The target was a ribbon-helix-helix domain-containing protein from Alphaproteobacteria, with the sequence: MGGRPRPDGHDRAVSEPQKRSVKIAGHATSVTLEPEFWECLREMAAERGQSVNQMVAEIDCTREANLSSAIRVFVVNELKKKAAG

The starting binder was a 122-residue nanobody (VHH): QVQLQESGGGLVQPGGSLRLSCAASGFTLSSYINSWVRQAPGEGREWVSSIFSSGSMIYYDDSVKGRFTIARDNVKNTLYLLMDSLKSDDTAVYYCTTVRLRRSRPGLSFVWGQGTQVTVSS

A model of the two together, with the target as the first chain:
Amino acid sequence: MGGRPRPDGHDRAVSEPQKRSVKIAGHATSVTLEPEFWECLREMAAERGQSVNQMVAEIDCTREANLSSAIRVFVVNELKKKAAG
Amino acid sequence: QVQLQESGGGLVQPGGSLRLSCAASGFTLSSYINSWVRQAPGEGREWVSSIFSSGSMIYYDDSVKGRFTIARDNVKNTLYLLMDSLKSDDTAVYYCTTVRLRRSRPGLSFVWGQGTQVTVSS
Repeated sequence: MGGRPRPDGHDRAVSEPQKRSVKIAGHATSVTLEPEFWECLREMAAERGQSVNQMVAEIDCTREANLSSAIRVFVVNELKKKAAG
Repeated sequence: QVQLQESGGGLVQPGGSLRLSCAASGFTLSSYINSWVRQAPGEGREWVSSIFSSGSMIYYDDSVKGRFTIARDNVKNTLYLLMDSLKSDDTAVYYCTTVRLRRSRPGLSFVWGQGTQVTVSS
């Protein structure tokens, strides 16, 4: 891979879905998301002064799909808002 | 220094096709979320499509689904937007943008290109 860097080669491992526990209304719930979704969720929560648990609880309250899918949609919509400005 | 440079815009007839390119320098595209955003004259910016670092997580605005394809060439460090079945409503300046995590504090920041004009003339 001389002049062919493998920056994306190392990205395969970081793109694997990661299972984490989040607390919603005092109950632990298992959520599986790719690392970049966890990172976006963490940064978005921090920008709002919220915990990830608080943000996920709000998403869970209004979701129309399973929780992991609802979180992915939420992250994409937030990125759309930030890109639009 | 970090830069994004779009190219490939132009004048096309309705129903035509065009491929936009966005070359990144100073950072690796595949480590971030990459997006195309467009802005028609006198309008706000409209998100078009995003591709996540895995390359398999791809999202499109409903208005372009089935007509536009986002792709990334990680060897060339270049983002593409393949546009088919172009309509007059697709006329806009198209921007490449990349979301990065802030190094020194929580938050997201965007790197923007200068834009490339796409004109679909009826």

The site was largely helical, combining acidic target residues (E36, E39, E43, E47) with a nonpolar surface (F37, M44, V76, L79, A83) and two lysines (K80, K82). Of the binder's complementarity-determining regions (CDRs), CDR2 lay against target E36, F37 and V76, CDR1 reached D11 and L79, and CDR3 covered the region around E43 and K82. Both chains are numbered sequentially, without an antibody numbering scheme.

All structures and binding changes came from computational prediction, and none was measured. Each mutant was built from and compared with the best design up to that point, termed the parent sequence.

## Mutant 1: CDR1 and CDR3

As long as S30E/G107A was included, the binder was predicted to track the starting design closely, and neither substitution was kept. Binder S30 had hydrogen-bonded to target D11, whereas E30 found no steady partner. A107 packed against target E43 in place of the glycine's backbone hydrogen bond, the pose shifted, and binder L108 lost its backbone bond to target E47. These bonds therefore appeared dispensable, or were offset by the new packing.

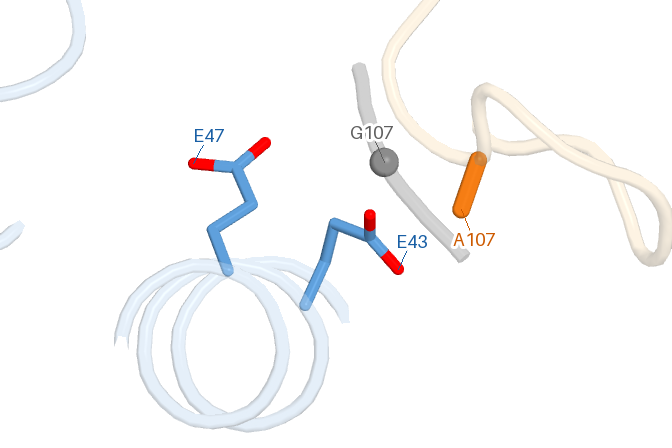
G107A beside target E43 and E47, with the old residue in gray, the new one in orange and the target's residues in blue. Here and below, any dashes link polar atoms that lie close in one sampled model; the text follows the consensus of the predictions, so the two can differ.

## Mutant 2: adjacent CDR3 positions

The predicted affinity of the L101P/R102F mutant rose above that of the parent sequence, which it replaced. P101 lay against target E39 and E43 just as the leucine had, and neither residue at 102 made steady contact. Binder L108 gained target C40, although the S53 side-chain bond to target E36, the L108 backbone bond to target E47 and the packing of R45 on target A84 were lost. The contacts did not readily explain the gain; proline may have stiffened the loop in a useful shape.

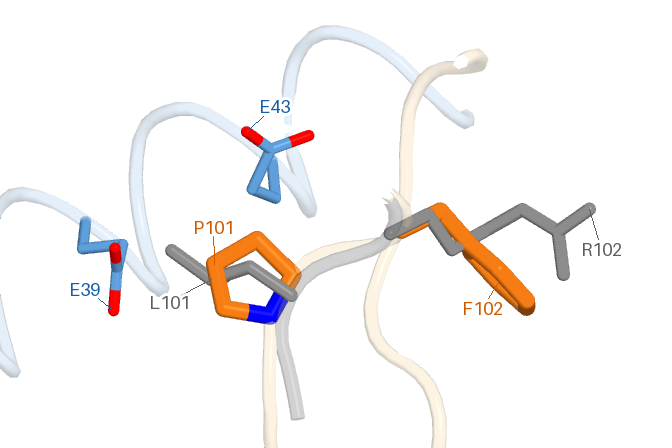
L101P/R102F with target E39 and E43.

## Mutant 3: CDR2 and CDR3

With S54K/L108N, computed binding came out far weaker than for the parent sequence, and the binder could not be placed reliably. Binder S54 had only grazed target S15 and E36, while L108 had rested on target C40, E43 and M44. A polar asparagine would plausibly suit that partly nonpolar patch poorly, although the lysine may also have contributed.

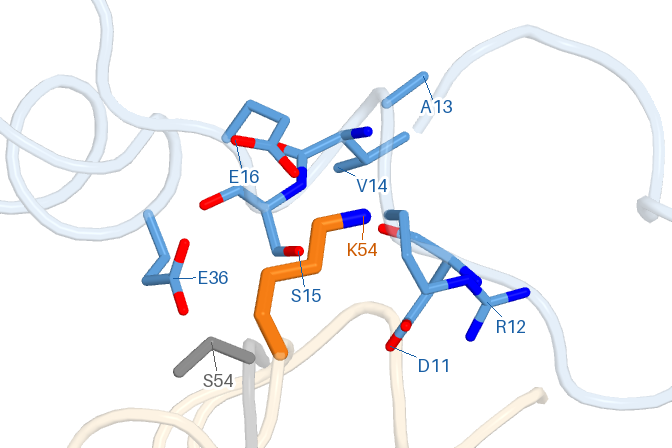
S54K, laid onto the parent's pose, near target D11, S15 and E36.

## Mutant 4: CDR1 and CDR2

A binder carrying Y32F/S53M was expected to fall far short of the parent sequence. No dependable pose emerged. Binder Y32 had lacked steady target contact, whereas the backbone of S53 had hydrogen-bonded to target E36. The longer methionine may have crowded this close approach, but an indirect effect of removing the tyrosine hydroxyl could not be excluded.

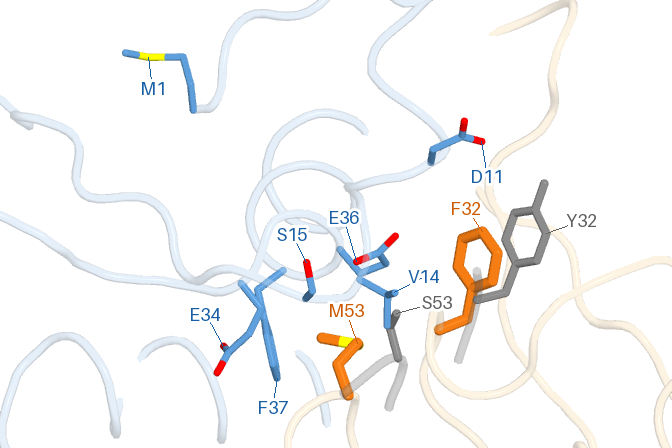
Y32F/S53M near target S15, E34, E36 and F37.

## Mutant 5: a proline and glycine in CDR3

The modelled affinity of the P106D/G107L mutant sank below that of the parent sequence, and its pose was uncertain. Binder P106 had touched target A46, and the G107 backbone had bonded to target E43. Aspartate may have been repelled by the target's nearby glutamates, and leucine may have been too bulky for a position where alanine had seemed tolerable.

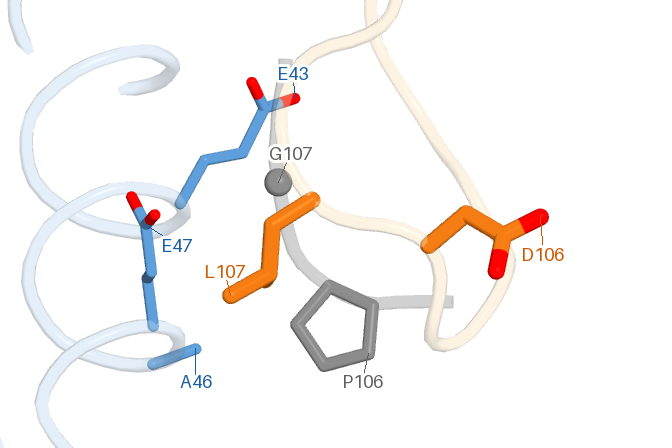
P106D/G107L with target E43, A46 and E47.

## Mutant 6: nonpolar positions in CDR1 and CDR2

With I33N/F52L, predicted binding was much weaker than for the parent sequence, and no convincing complex formed. Binder I33 had contacted target E36 and L79, and the F52 ring had covered target E36, F37 and V76. Making one side chain polar and the other smaller probably eroded this hydrophobic packing.

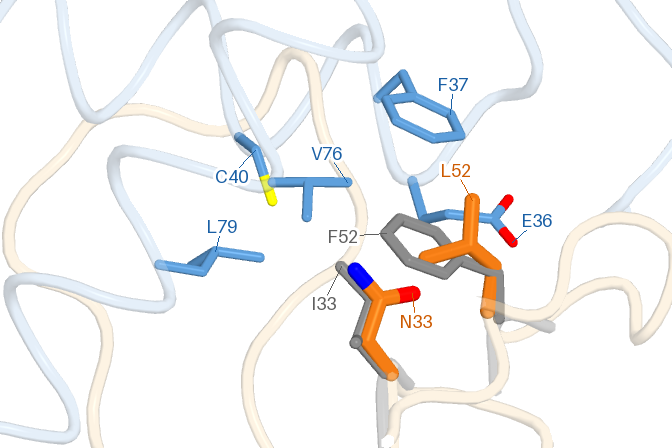
I33N/F52L, laid onto the parent's pose, with target E36, F37, V76 and L79.

## Mutant 7: separated CDR3 positions

As long as it contained P101H/L108V, the binder was predicted to underperform the parent sequence. H101 preserved the contacts with target E39 and E43. V108 kept target M44 and made a backbone bond to E47, but no longer reached C40 or E43. Binder P106 also left target A46, while R45 regained target A84. The shorter reach of valine, the loss of proline's rigidity, or both could have been responsible.

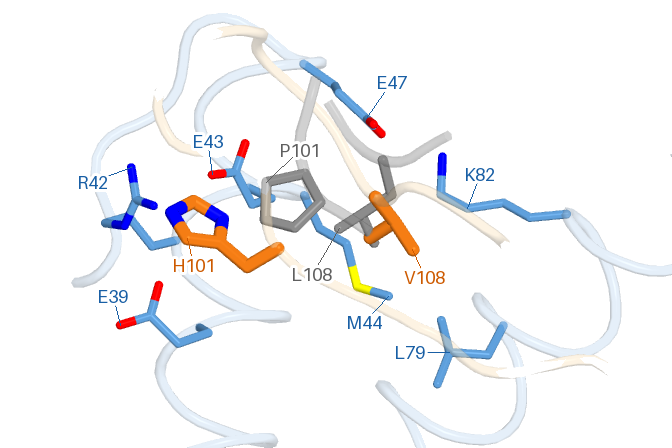
P101H/L108V among target E39, E43, M44 and E47.

## Mutant 8: tyrosines in CDR2 and CDR3

The computed affinity of the S53Y/F110Y mutant fell below that of the parent sequence, with no reliable pose to inspect. Binder F110 had lain against target K82 and A83, where an added hydroxyl might have been buried without a partner. A ring at binder position 53 could equally have disturbed the backbone bond to target E36.

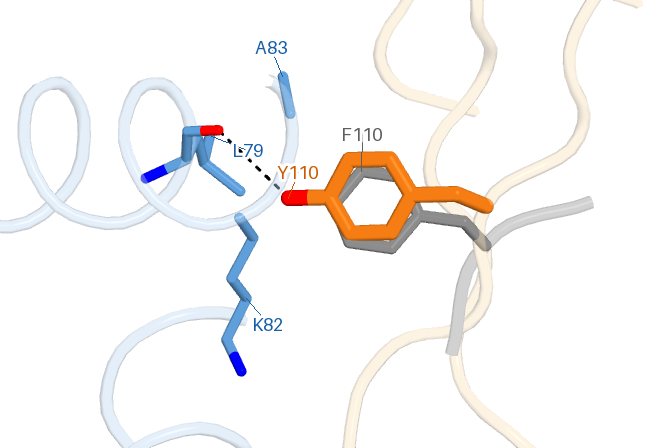
F110Y beside target L79, K82 and A83.

## Mutant 9: a CDR2 ring and a CDR3 arginine

With F52W/R103G, modelled binding came out stronger, and this mutant became the parent sequence. W52 retained target E36, F37 and V76 and extended to E34. The pose shifted, so that binder I33 took over from M57 in contacting target F37, and framework W47 gained target L79 and A83. Position 103 made no steady contact before or after. The larger ring was thus the likelier cause, although glycine could have altered the CDR3 conformation.

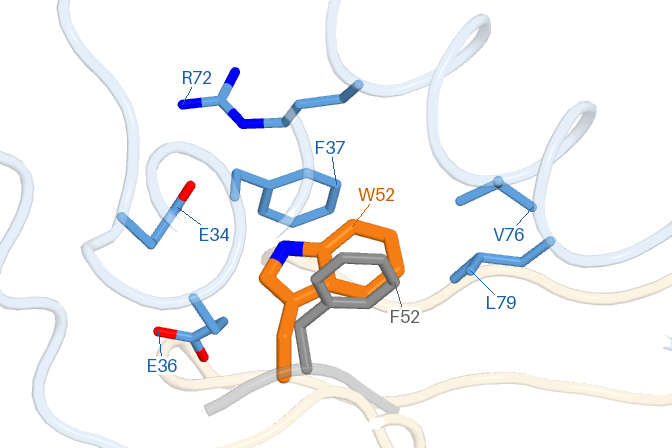
F52W with target E34, E36, F37 and V76.

## Mutant 10: all three CDRs

With I33F/S54W/F110L included, the binder was expected to outbind the parent sequence, and all three substitutions were carried forward. In a shifted pose, F33 kept target L79 and exchanged E36 and F37 for K80 and A83. W54 only brushed target A13, S15 and E36, and L110 kept A83 while giving up L79 and K82.

Elsewhere, binder W52 gained target C40 and L79, and framework V37 met target A84. Framework R45 lost its bond to target A83, and W47 withdrew from target L79 and A83. The substitutions together appeared to seat the binder's rings at 33 and 52 more fully on the nonpolar surface.

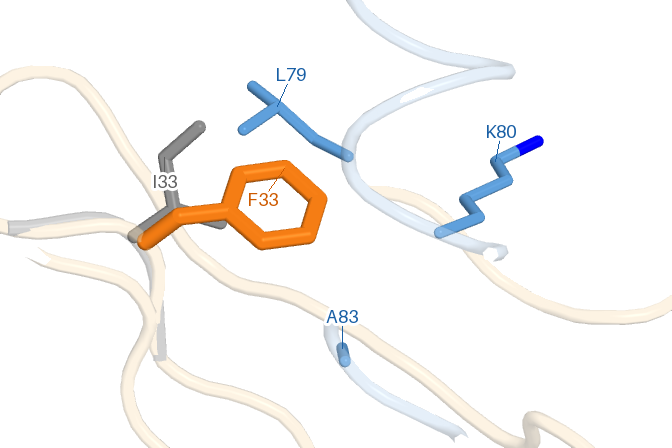
I33F, with the old binder laid onto the new pose, beside target L79, K80 and A83.

## Mutant 11: within CDR2

The predicted affinity of the S53Y/Y59K mutant dropped below that of the parent sequence. Binder S53 had hydrogen-bonded to target S15 and E36, whereas Y53 merely packed against them. K59 still touched target V76, though without an aromatic face, and binder M57 moved from target E34 to V76. Loss of the serine's bonds was a plausible cause, consistent with the earlier mutants that replaced it.

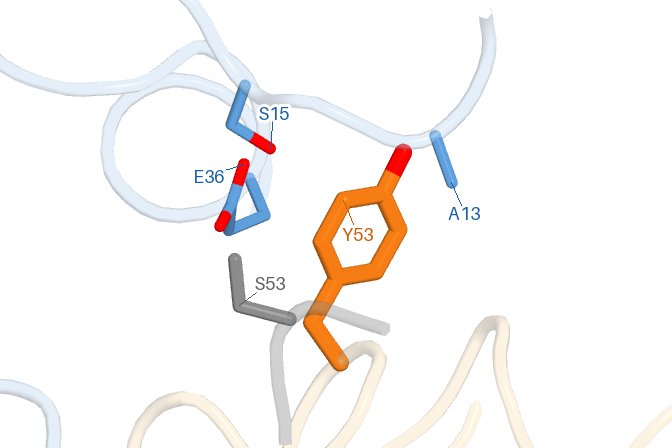
S53Y near target A13, S15 and E36.

## Mutant 12: CDR2 and the ends of CDR3

With W52I/T97M/L110N, computed binding was far weaker than for the parent sequence. W52 had spanned target E36, F37, C40, V75 and L79, of which isoleucine retained only F37. M97 replaced a hydrogen bond to the target A83 backbone with packing, while N110 traded packing on A83 for a bond to the K82 backbone. As the pose shifted, binder W112 gained target A83, but F33 lost target K80 and A83 and binder V37 lost target A84. The new contacts presumably could not offset so much lost hydrophobic packing.

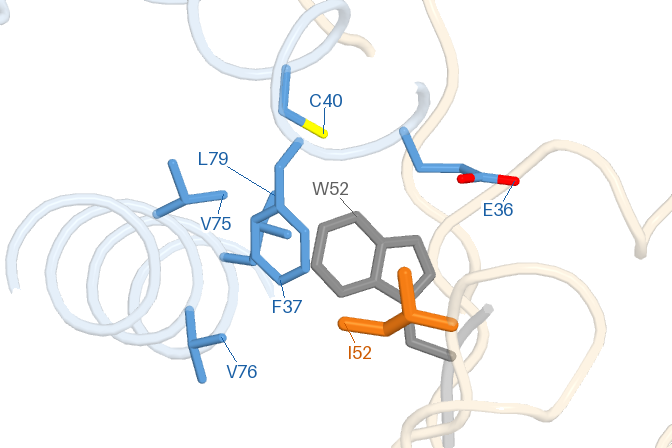
W52I with target E36, F37, C40, V75 and L79.

## Mutant 13: within CDR1

A binder containing F33Y/S35G was predicted to trail the parent sequence by a wide margin, and its placement was unresolved. Binder F33 had rested on target L79, K80 and A83, with S35 just reaching A83. The tyrosine hydroxyl may have fitted this surface poorly, or glycine may have loosened the strand supporting the ring.

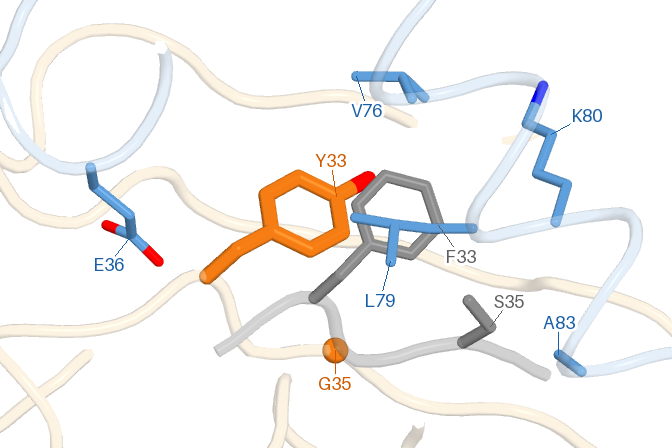
F33Y/S35G beside target L79, K80 and A83.

## Mutant 14: aliphatic residues in CDR1 and CDR3

The modelled affinity of the F33L/G107A/S109L mutant sank far below that of the parent sequence, leaving no trustworthy pose. Binder S109 had only skimmed target K82, and G107, whose backbone bonded to target E43, had become alanine in mutant 1 without evident cost. Suspicion therefore fell on removal of the F33 ring from target L79, K80 and A83, although that substitution was not tested alone.

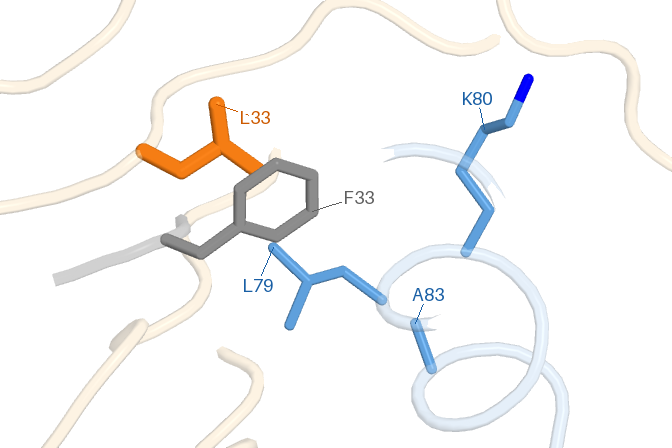
F33L with target L79, K80 and A83.

## Mutant 15: the base of CDR3

With T97L/V99E/L110D, predicted binding came out much weaker than for the parent sequence, and no pose could be assigned with confidence. Leucine lacked the hydroxyl with which binder T97 had bonded to the target A83 backbone. V99 had packed against target L79, K82 and A83, and L110 against A83. Despite the target's nearby lysine, burying carboxylates on this largely nonpolar surface was probably costly.

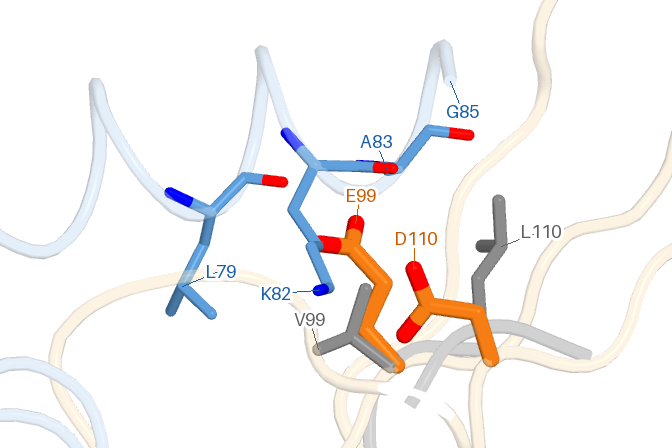
V99E/L110D, laid onto the parent's pose, near target L79, K82 and A83.

## Mutant 16: reversions in CDR1 and CDR2

As long as F33I/W52F was present, the binder was expected to underperform the parent sequence severely. I33 contacted target E36 and L79 but not K80 or A83, while F52 exchanged target C40, V75 and L79 for V76. The pose shifted, breaking the bonds from binder S53 to target S15 and from T97 to target A83. New packing by binder W54, L110 and W112 apparently did not compensate, suggesting that the larger residues at 33 and 52 helped hold the parent's orientation.

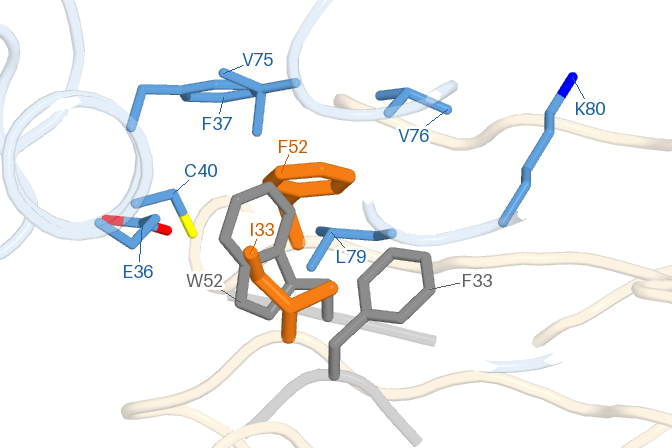
F33I/W52F among target E36, F37, C40, V75, L79 and K80.

## Mutant 17: reversions within CDR2

The computed affinity of the W52F/W54S mutant fell far below that of the parent sequence. F52 kept target E36, F37 and L79 but missed C40 and V75, and S54 made only glancing contact with target S15. Binder S53 lost its bond to target S15, and L108 its backbone bond to target E47. Because W54 had touched the target so lightly, the smaller ring at 52 was the more probable cause, though W54 may have helped position the loop.

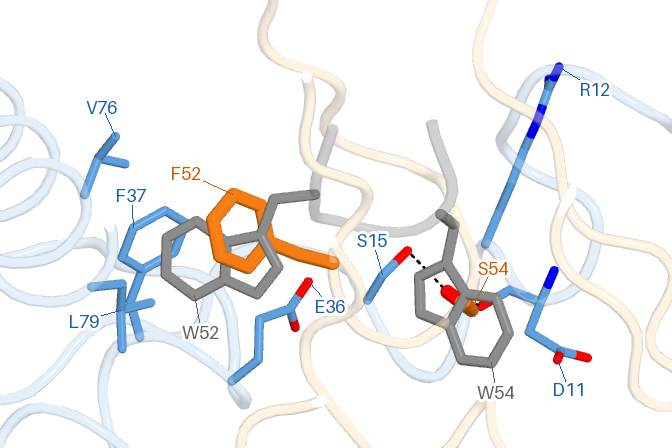
W52F/W54S with target S15, E36, F37 and L79.

## The final design and the preferences of the site

The best design was mutant 10, which was predicted to bind far better than the starting nanobody, with moderate confidence in its modelled interface. It carried I33F/F52W/S54W/L101P/R102F/R103G/F110L: QVQLQESGGGLVQPGGSLRLSCAASGFTLSSYFNSWVRQAPGEGREWVSSIWSWGSMIYYDDSVKGRFTIARDNVKNTLYLLMDSLKSDDTAVYYCTTVRPFGSRPGLSLVWGQGTQVTVSS

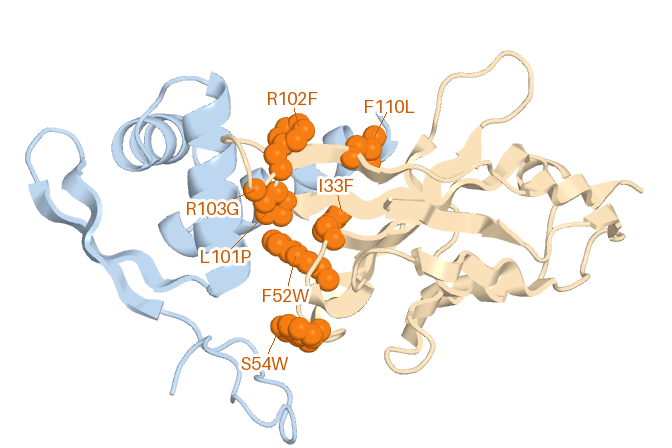
The final complex, with the target in pale blue, the binder in pale orange and the side chains that differ from the start as orange spheres.

Since substitutions were always made in groups, the preference at any one position remained an inference. Above all, the predictions favored two aromatic binder residues on the target's nonpolar helical surface: tryptophan at 52, reaching across target F37, C40, V75 and L79, and phenylalanine at 33, against target L79, K80 and A83. Around these, they favored a small hydrogen-bonding serine at 53 for target S15 and E36, threonine at 97 for the target A83 backbone, nonpolar side chains at 99 and 110, and leucine at 108 against target E43 and M44. Binder position 107 seemed to need a small residue, while W54, P101, F102 and G103 were retained without a clear role in the final contacts.

The predictions disfavored designs that shrank or added polarity to the aromatic anchors, put bulky residues at 53 or 107, or placed polar or charged side chains at 99, 108 or 110, where the binder met the target's nonpolar patches.